# Exploring a minibinder's interface with a hydrogenase maturation protease

The starting design was a 63-residue minibinder modelled against the hydrogenase maturation protease of Heimdallarchaeum.

Target sequence: MTEENSNPFSFSCFTKPEHTAFLCFGNLDRSDDAIGLLIARDLKNLFPHVFSEEFDDPIGELLMILEDESIECITVIDACDLKAENGSVIVSSNIKVAESRLSTHTIPIKQLIELIHNEGKEFVFIGVQVYNVEFMGEMSEEVLKAKEKILSWFVKENQ

Starting binder: PKNLLLAYSPEADAILVVEADPDVEFTPEIIQLLRAEVRRLARESDEPRPSFSISFNDFMRRQ

Folding the sequences together gives this model.
């Protein structure tokens, strides 16, 4: 059924997670906009290069990450708006997809991608579609389910 | 080709992987078309968590 070019787990963040820096963004106080940071909490238990706005300074550490030759891929994880179903997940290296991310207080994603490619590294975006970003609200069931789905892709061996 | 998009639809509990030429931009309008496609493919499948792969060029020719 799936071909090698069509393998859903062929992105480097899934095939070489030990060599991927995960840059995770979000707002813990804003309902579903916390999704990137909650994913990061679980990823920190699994992989060595996870940088979360909750515990780290992903943009402030960017130069060190770009200079680290053991890091082959940089993956941004964030909530997004692509007008999809709540809890939809999009994975892509495409700049236009990455521009859908909700975190706007960081450097422009286009410039980040250029820096990454200039260092010979790959870029991947993992976005989770959210709608509820109310202050001090709860996470929706669909977005929590999306977190579990994404994590399952990292613990799947060979697909 | 390295311009891939993976789209997971929670409603269909299904994954669609799209391969496109490097210069293709996946705009929100294109994402809506792809969402409809994953739901259509899932309705035709008996698999509980199906995964589909398509060529972007072939898909757009059918639109």
């Amino acid at each position: 059924m799936t071909e090698e070019n069509s393998n859903p787990f062929s992105f480097s963040c899934f095939t070489k997670p030990e060599h991927t820096a995960f840059l995770c963004f979000g707002n813990l106080d804003r309902s579903d906009d916390a999704i990137g940071l909650l994913i990061a909490r679980d990823l920190k238990n699994l992989f060595p290069h996870v940088f979360s706005e909750e515990f780290d300074d992903p943009i402030g550490e960017l130069l060190m990450i770009l200079e680290d030759e053991s890091i082959e891929c940089i993956t941004v994880i964030d909530a997004c708006d692509l007008k999809a179903e709540n809890g939809s997940v999009i994975v892509s290296s495409n700049i236009k997809v990455a521009e859908s991310r909700l975190s706007t207080h960081t450097i422009p994603i286009k410039q980040l991608i250029e820096l990454i490619h200039n260092e010979g590294k790959e870029f991947v975006f993992i976005g989770v579609q959210v709608y509820n970003v109310e202050f001090m609200g709860e996470m929706s069931e669909e977005v929590l389910k999306a977190k579990e789905k994404i994590l399952s892709w990292f613990v799947k061996e060979n697909q | 080709p390295k311009n891939l998009l993976l789209a997971y639809s929670p409603e269909a509990d299904a994954i669609l992987v799209v391969e496109a030429d490097p210069d293709v931009e996946f705009t929100p309008e294109i994402i809506q078309l792809l969402r409809a496609e994953v739901r259509r493919l899932a309705r035709e499948s008996d698999e509980p968590r199906p995964s589909f792969s398509i060529s972007f060029n072939d898909f757009m020719r059918r639109q």

The binder's first strand paired with a target strand, Leu6 and Tyr8 making backbone hydrogen bonds to target Val91 and Val89. Their side chains joined binder Ile15 against target Trp153, while the binder's first helix lay along the target loop from Leu82 to Glu85. All structures and binding effects here came from computation, not measurement.

## 1. Pro10Ser and Glu47Asp

Both replacements fell in binder loops. Pro10 had rested against target Glu85, Gly87 and Ser88, while Glu47 had no lasting contact. The variant's predicted interaction with the target suffered, so the starting design remained the incumbent, the best so far.

Ser10 hydrogen-bonded to target Glu85 and Asn86 but kept only the packing against Gly87. Proline's rigid ring may have suited this loop better, though neither replacement was tried alone.

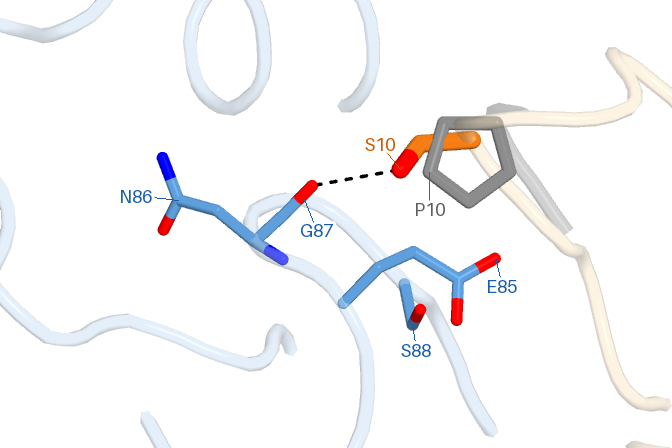
Pro10Ser, with the old side chain gray, the new one orange and target Glu85 to Ser88 blue. In every panel, a dashed line is a polar contact in that particular model; the text counts only contacts that most of the models share.

## 2. Leu4Lys and Pro28Leu

First-strand Leu4 had touched target Phe11 and bonded through its backbone to Ser92. Pro28, in the first helix, had no steady partner. In the model, this variant looked like a better binder than the incumbent, and both replacements were kept.

Lys4 preserved those contacts and added a hydrogen bond to target Ser10, while Leu28 reached target Leu82 and Arg101. Lysine's combination of hydrocarbon stem and polar tip may have helped, as may the new helix packing.

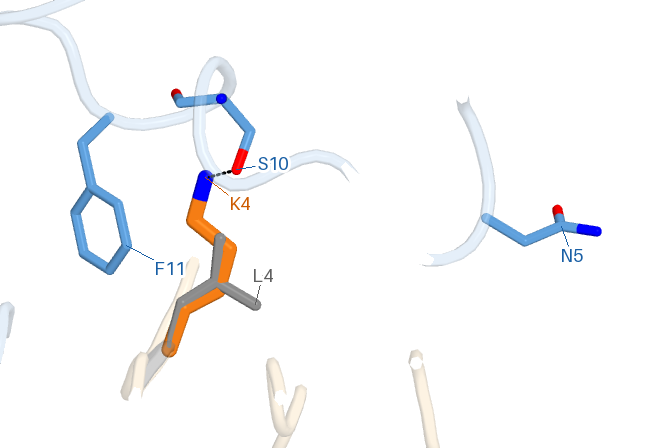
Leu4Lys beside target Asn5, Ser10 and Phe11.

## 3. Ser51Ile and Ser53Glu

On the third strand, Ser51 had grazed target Ser6, and Ser53 had hydrogen-bonded to the backbone of target Asn5. The model indicated essentially unaltered binding, and the incumbent stayed.

Ile51 met target Pro8 and Glu53 met target Ser6, perhaps trading a hydrogen bond for packing of similar worth.

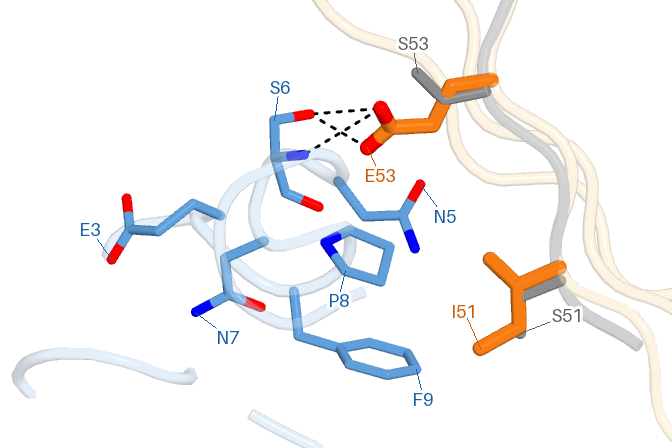
Ser51Ile and Ser53Glu near target Asn5, Ser6 and Pro8.

## 4. Leu6Phe and Glu47Pro

First-strand Leu6 had nestled among target Pro8, Phe11, Val91 and Trp153; loop residue Glu47 had no stable contact. With these replacements applied, predicted binding went down sharply, and both were discarded.

Phe6 kept those partners and added target Phe9, so the contacts did not explain the drop. The ring may have crowded the site, or Pro47 may have strained its loop.

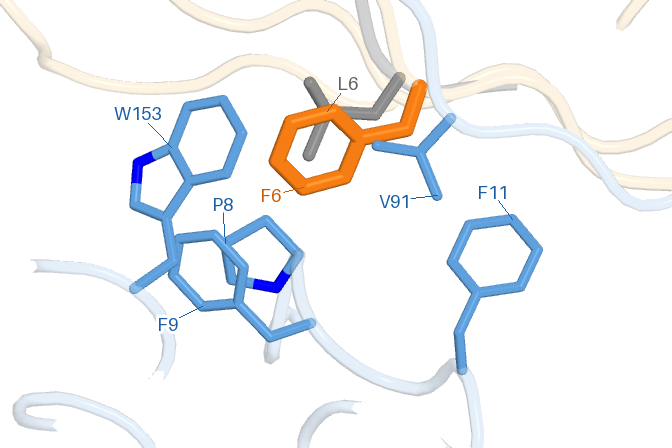
Leu6Phe among target Pro8, Phe9, Phe11, Val91 and Trp153.

## 5. Arg35Phe and Ser51Thr

Arg35, on the first helix, had touched target Ala84 and formed a salt bridge with Glu85. Binder Ser51 had only brushed target Ser6. Predicted recognition of the target improved, and this variant became the incumbent.

Phe35 lay against target Leu82, Ala84, Ser88 and Ile90, and Thr51 reached target Pro8. Covering a largely nonpolar patch plausibly outweighed the lost salt bridge, although the credit could not be divided between the replacements.

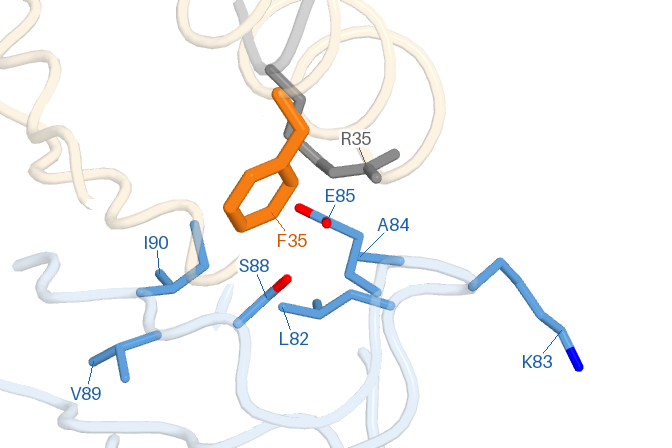
Arg35Phe facing target Leu82, Ala84, Glu85, Ser88 and Ile90.

## 6. Leu6Ile and Thr51Glu

Leu6 had occupied its hydrophobic site, with Thr51 against target Pro8. The replacements seemed to leave predicted affinity where it was, and neither was kept.

Ile6 retained leucine's partners, as might be expected of an isomer. Glu51 exchanged its packing for a salt bridge with target Lys156, possibly an even trade.

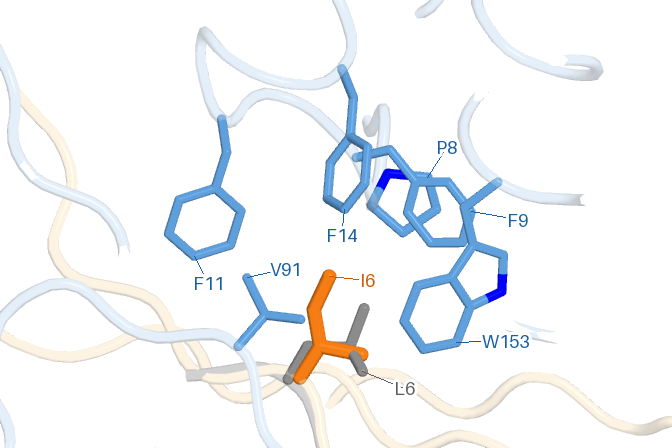
Leu6Ile among target Pro8, Phe11, Val91 and Trp153.

## 7. Lys4Pro and Ile31Leu

Lys4 had engaged target Ser10 and Phe11, and helical Ile31 had touched target Leu82 and Ile90. The modelled interaction was essentially unaffected, so the incumbent stood.

Pro4 still met target Phe11, while Leu31 shifted to target Val97. The hydrogen bond to target Ser10 thus appeared dispensable.

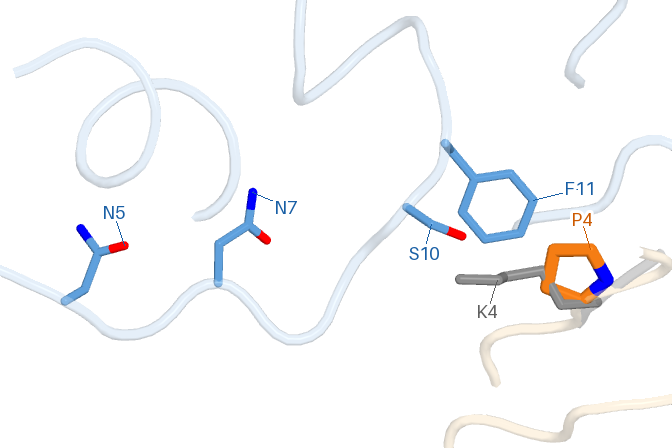
Lys4Pro beside target Ser10 and Phe11.

## 8. Lys2Arg and Val17Ile

The backbone of loop residue Lys2 had bonded to target Ser93, and second-strand Val17 had touched target Pro8. Computationally, the variant looked neither better nor worse than the incumbent, which remained.

Arg2 only skimmed target Ser93. Ile17 stayed on target Pro8 while binder Leu6 lost that contact, suggesting no net gain from the extra bulk.

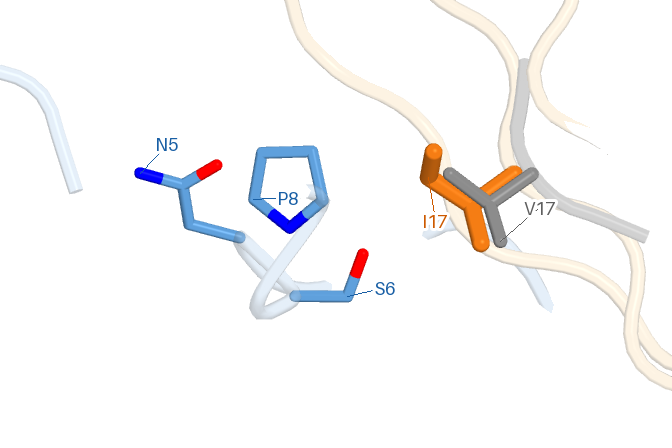
Val17Ile near target Asn5, Ser6 and Pro8.

## 9. Lys4Glu and Leu5Arg

On the first strand, Lys4 had contacted target Ser10 and Phe11, and Leu5 had covered target Ile90 and Ser92. The model indicated severely impaired binding, and the variant was dropped.

Glu4 and Arg5 hydrogen-bonded to target Ser10 and Ser92 respectively, but lost their packing against Phe11 and Ile90. Binder Leu6 also left target Phe11. Polar contacts probably could not repay this loss of hydrophobic burial.

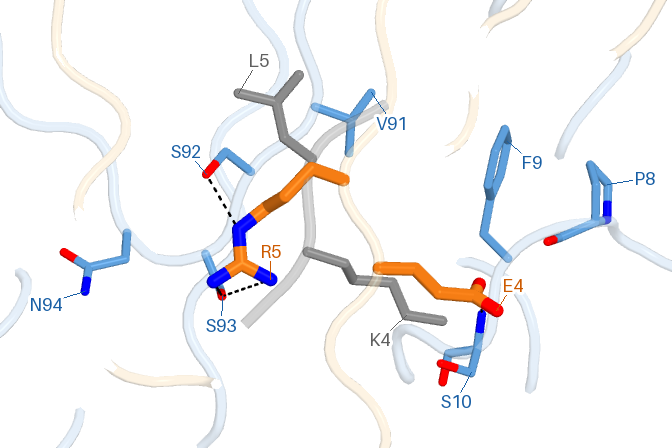
Lys4Glu and Leu5Arg near target Ser10, Val91 and Ser92.

## 10. Leu6Met and Phe35Tyr

Leu6 had filled the site around target Val91, and Phe35 had spanned the patch including target Leu82 and Ile90. With both replaced, predicted binding stayed flat, and the incumbent was retained.

Met6 kept target Val91 and Trp153 but lost Pro8 and Phe11. Tyr35 gave up target Leu82 and Ile90 and hydrogen-bonded to the Val89 backbone, which may have compensated.

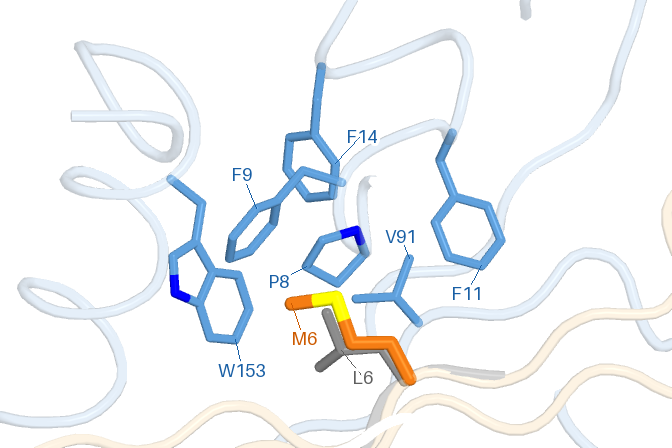
Leu6Met among target Pro8, Phe11, Val91 and Trp153.

## 11. Phe26Tyr and Gln32Ile

Loop residue Phe26 had leaned on target Asn94, and helical Gln32 had bonded to the backbone of target Leu82. Predicted recognition roughly equalled the incumbent's, and neither replacement was adopted.

Tyr26 made only glancing contacts, while Ile32 met target Lys83. That packing perhaps offset the lost hydrogen bond.

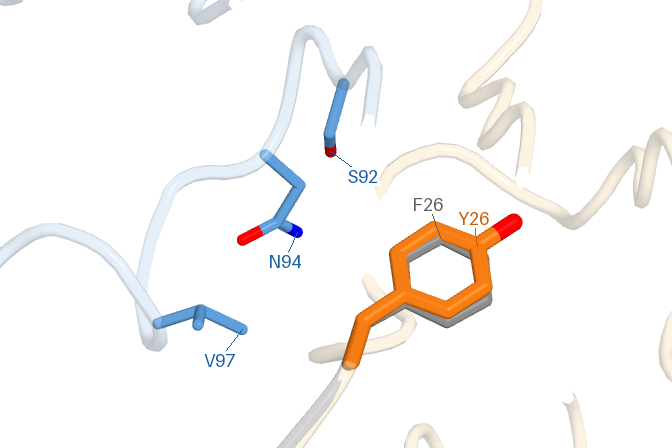
Phe26Tyr near target Ser92, Asn94 and Val97.

## 12. Lys2Arg and Phe26Tyr

Two earlier replacements were combined, at loop positions that had contacted target Ser93 and Asn94. They appeared to leave computed affinity unchanged, and the incumbent stayed.

Arg2 had no lasting contact, and Tyr26 this time rested on target Asn94. Its added hydroxyl apparently offered little.

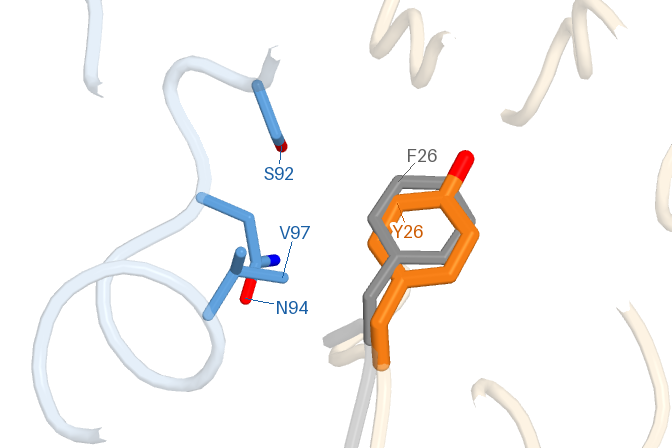
Phe26Tyr alongside target Ser92, Asn94 and Val97.

## 13. Pro1Lys and Lys2Asn

At the binder's amino terminus, Pro1 had no steady partner and Lys2 had its backbone bond to target Ser93. The predicted interaction was little affected, and the variant was set aside.

Neither new residue held a contact, suggesting that this tip contributed little.

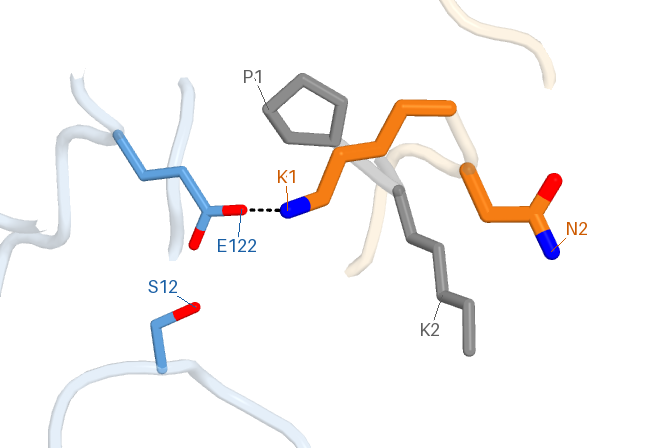
Pro1Lys and Lys2Asn with target Ser12 and Glu122.

## 14. Glu25Pro and Thr51Val

Loop residue Glu25 had lain against target Lys96, and Thr51 against target Pro8. In the model, the variant looked no stronger or weaker than the incumbent, which stood.

Pro25 merely brushed target Asn94 and Lys96. Val51 kept target Pro8, probably because valine and threonine share a shape.

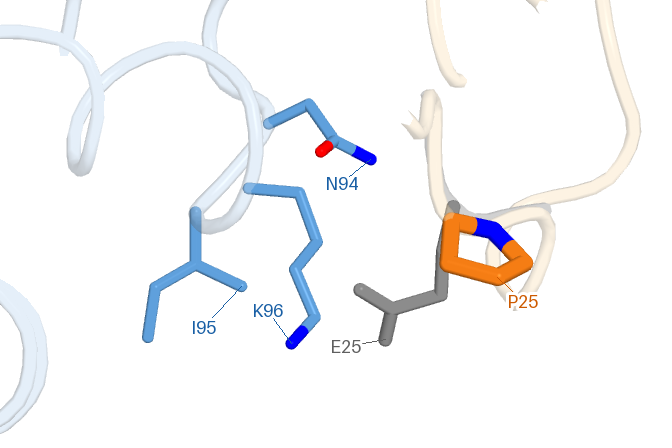
Glu25Pro beside target Asn94, Ile95 and Lys96.

## 15. Glu11Lys and Arg49Gln

Both loop residues had sat near like charges, Glu11 by target Glu85 and Arg49 by target Lys149. The model returned about the same binding, so neither replacement was kept.

Lys11 touched target Glu85 without a salt bridge or the former backbone bond, and Gln49 grazed target Lys149. Water may already have screened those repulsions.

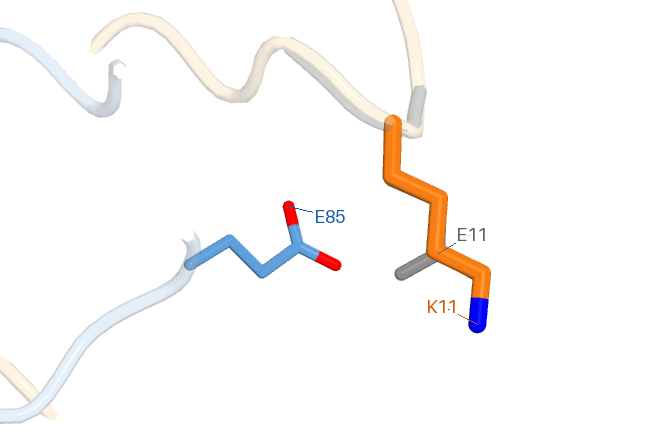
Glu11Lys beside target Glu85.

## 16. Lys4Leu and Glu25Phe

Lys4 had contacted target Ser10 and Phe11, and Glu25 had touched target Lys96. When these replacements were applied, predicted binding fell steeply, and the incumbent remained.

The variant could not be placed reliably on the target, so no contacts explained the fall. Leu4 had been accommodated in the starting design, which cast suspicion on Phe25 or the combination.

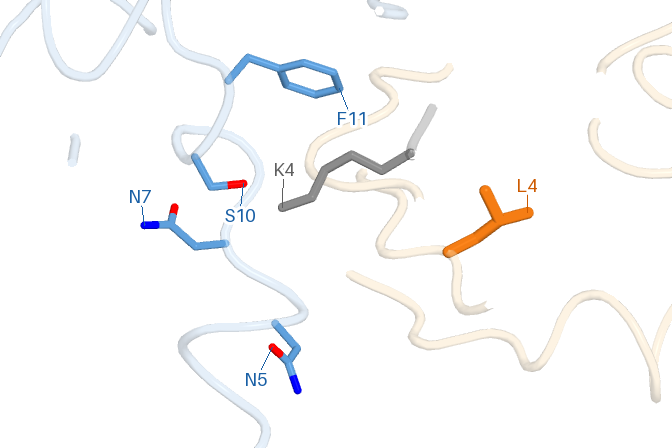
Lys4Leu, overlaid on the earlier design's pose, near target Ser10 and Phe11.

## 17. Tyr8Phe and Arg39Lys

First-strand Tyr8 had pressed against target Val89, Lys149 and Trp153, and helical Arg39 had formed a salt bridge with target Glu85. Modelled recognition was about equal to that of the incumbent, which was retained.

Phe8 and Lys39 preserved these contacts, suggesting that a ring and a positive charge sufficed.

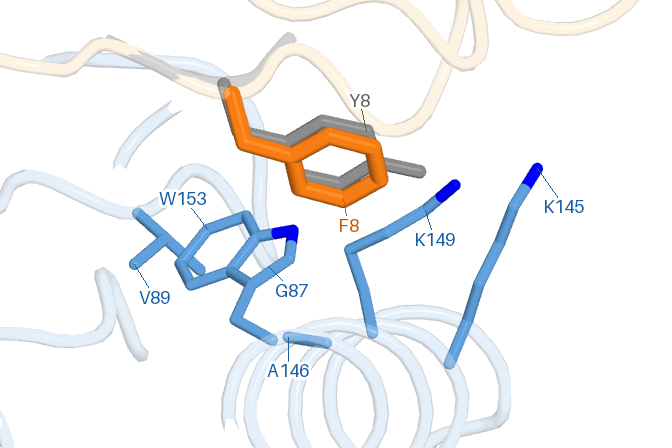
Tyr8Phe against target Val89, Lys149 and Trp153.

## 18. Gln32Asp and Arg49Asn

Gln32 had bonded to the backbone of target Leu82, and Arg49 had sat near target Lys149. Expected affinity seemed to stay where it was, and neither replacement was carried forward.

The shorter Asp32 held no contact, and Asn49 scarcely reached target Lys149. Both positions again appeared peripheral.

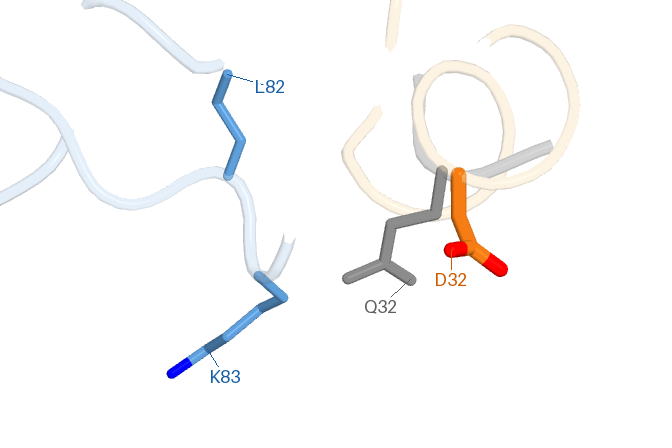
Gln32Asp near target Leu82 and Lys83.

## The resulting design and the target's preferences

The best design was variant 5, carrying Leu4Lys, Pro28Leu, Arg35Phe and Ser51Thr. It was predicted to bind far better than the start, with a confidently modelled interface.

Final binder: PKNKLLAYSPEADAILVVEADPDVEFTLEIIQLLFAEVRRLARESDEPRPTFSISFNDFMRRQ

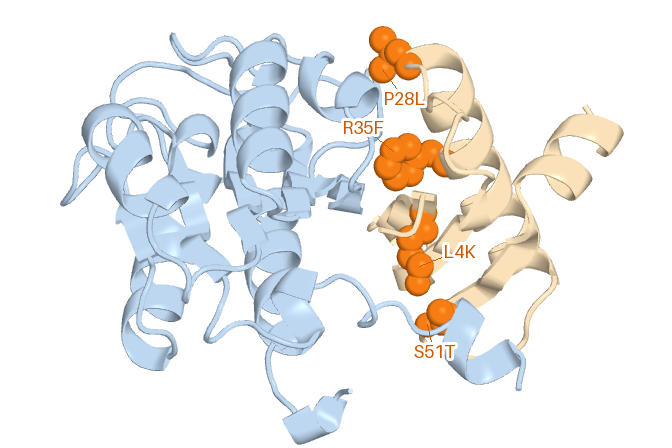
The final complex, with the target pale blue, the binder pale orange and side chains changed from the start as orange spheres.

The predictions favored a first strand paired with target Val89 and Val91 and lined with nonpolar surface. That meant a residue at binder position 4 able to cover target Phe11, leucine at 5, leucine, isoleucine or methionine at 6, and an aromatic ring at 8. On the helix, they favored leucine at 28 and an aromatic residue at 35, over the target region around Leu82 and Ala84, with a positive charge at 39 facing target Glu85. Binder positions 1, 2, 32, 49 and 51 were permissive.

The predictions disfavored Glu4 with Arg5, Phe6 with Pro47, Leu4 with Phe25 and, less severely, Ser10 with Asp47. Each warning applied to a pair, since no replacement was isolated. Overall, they favored preserving the strand pairing and extending hydrophobic coverage over adjusting charges at the rim.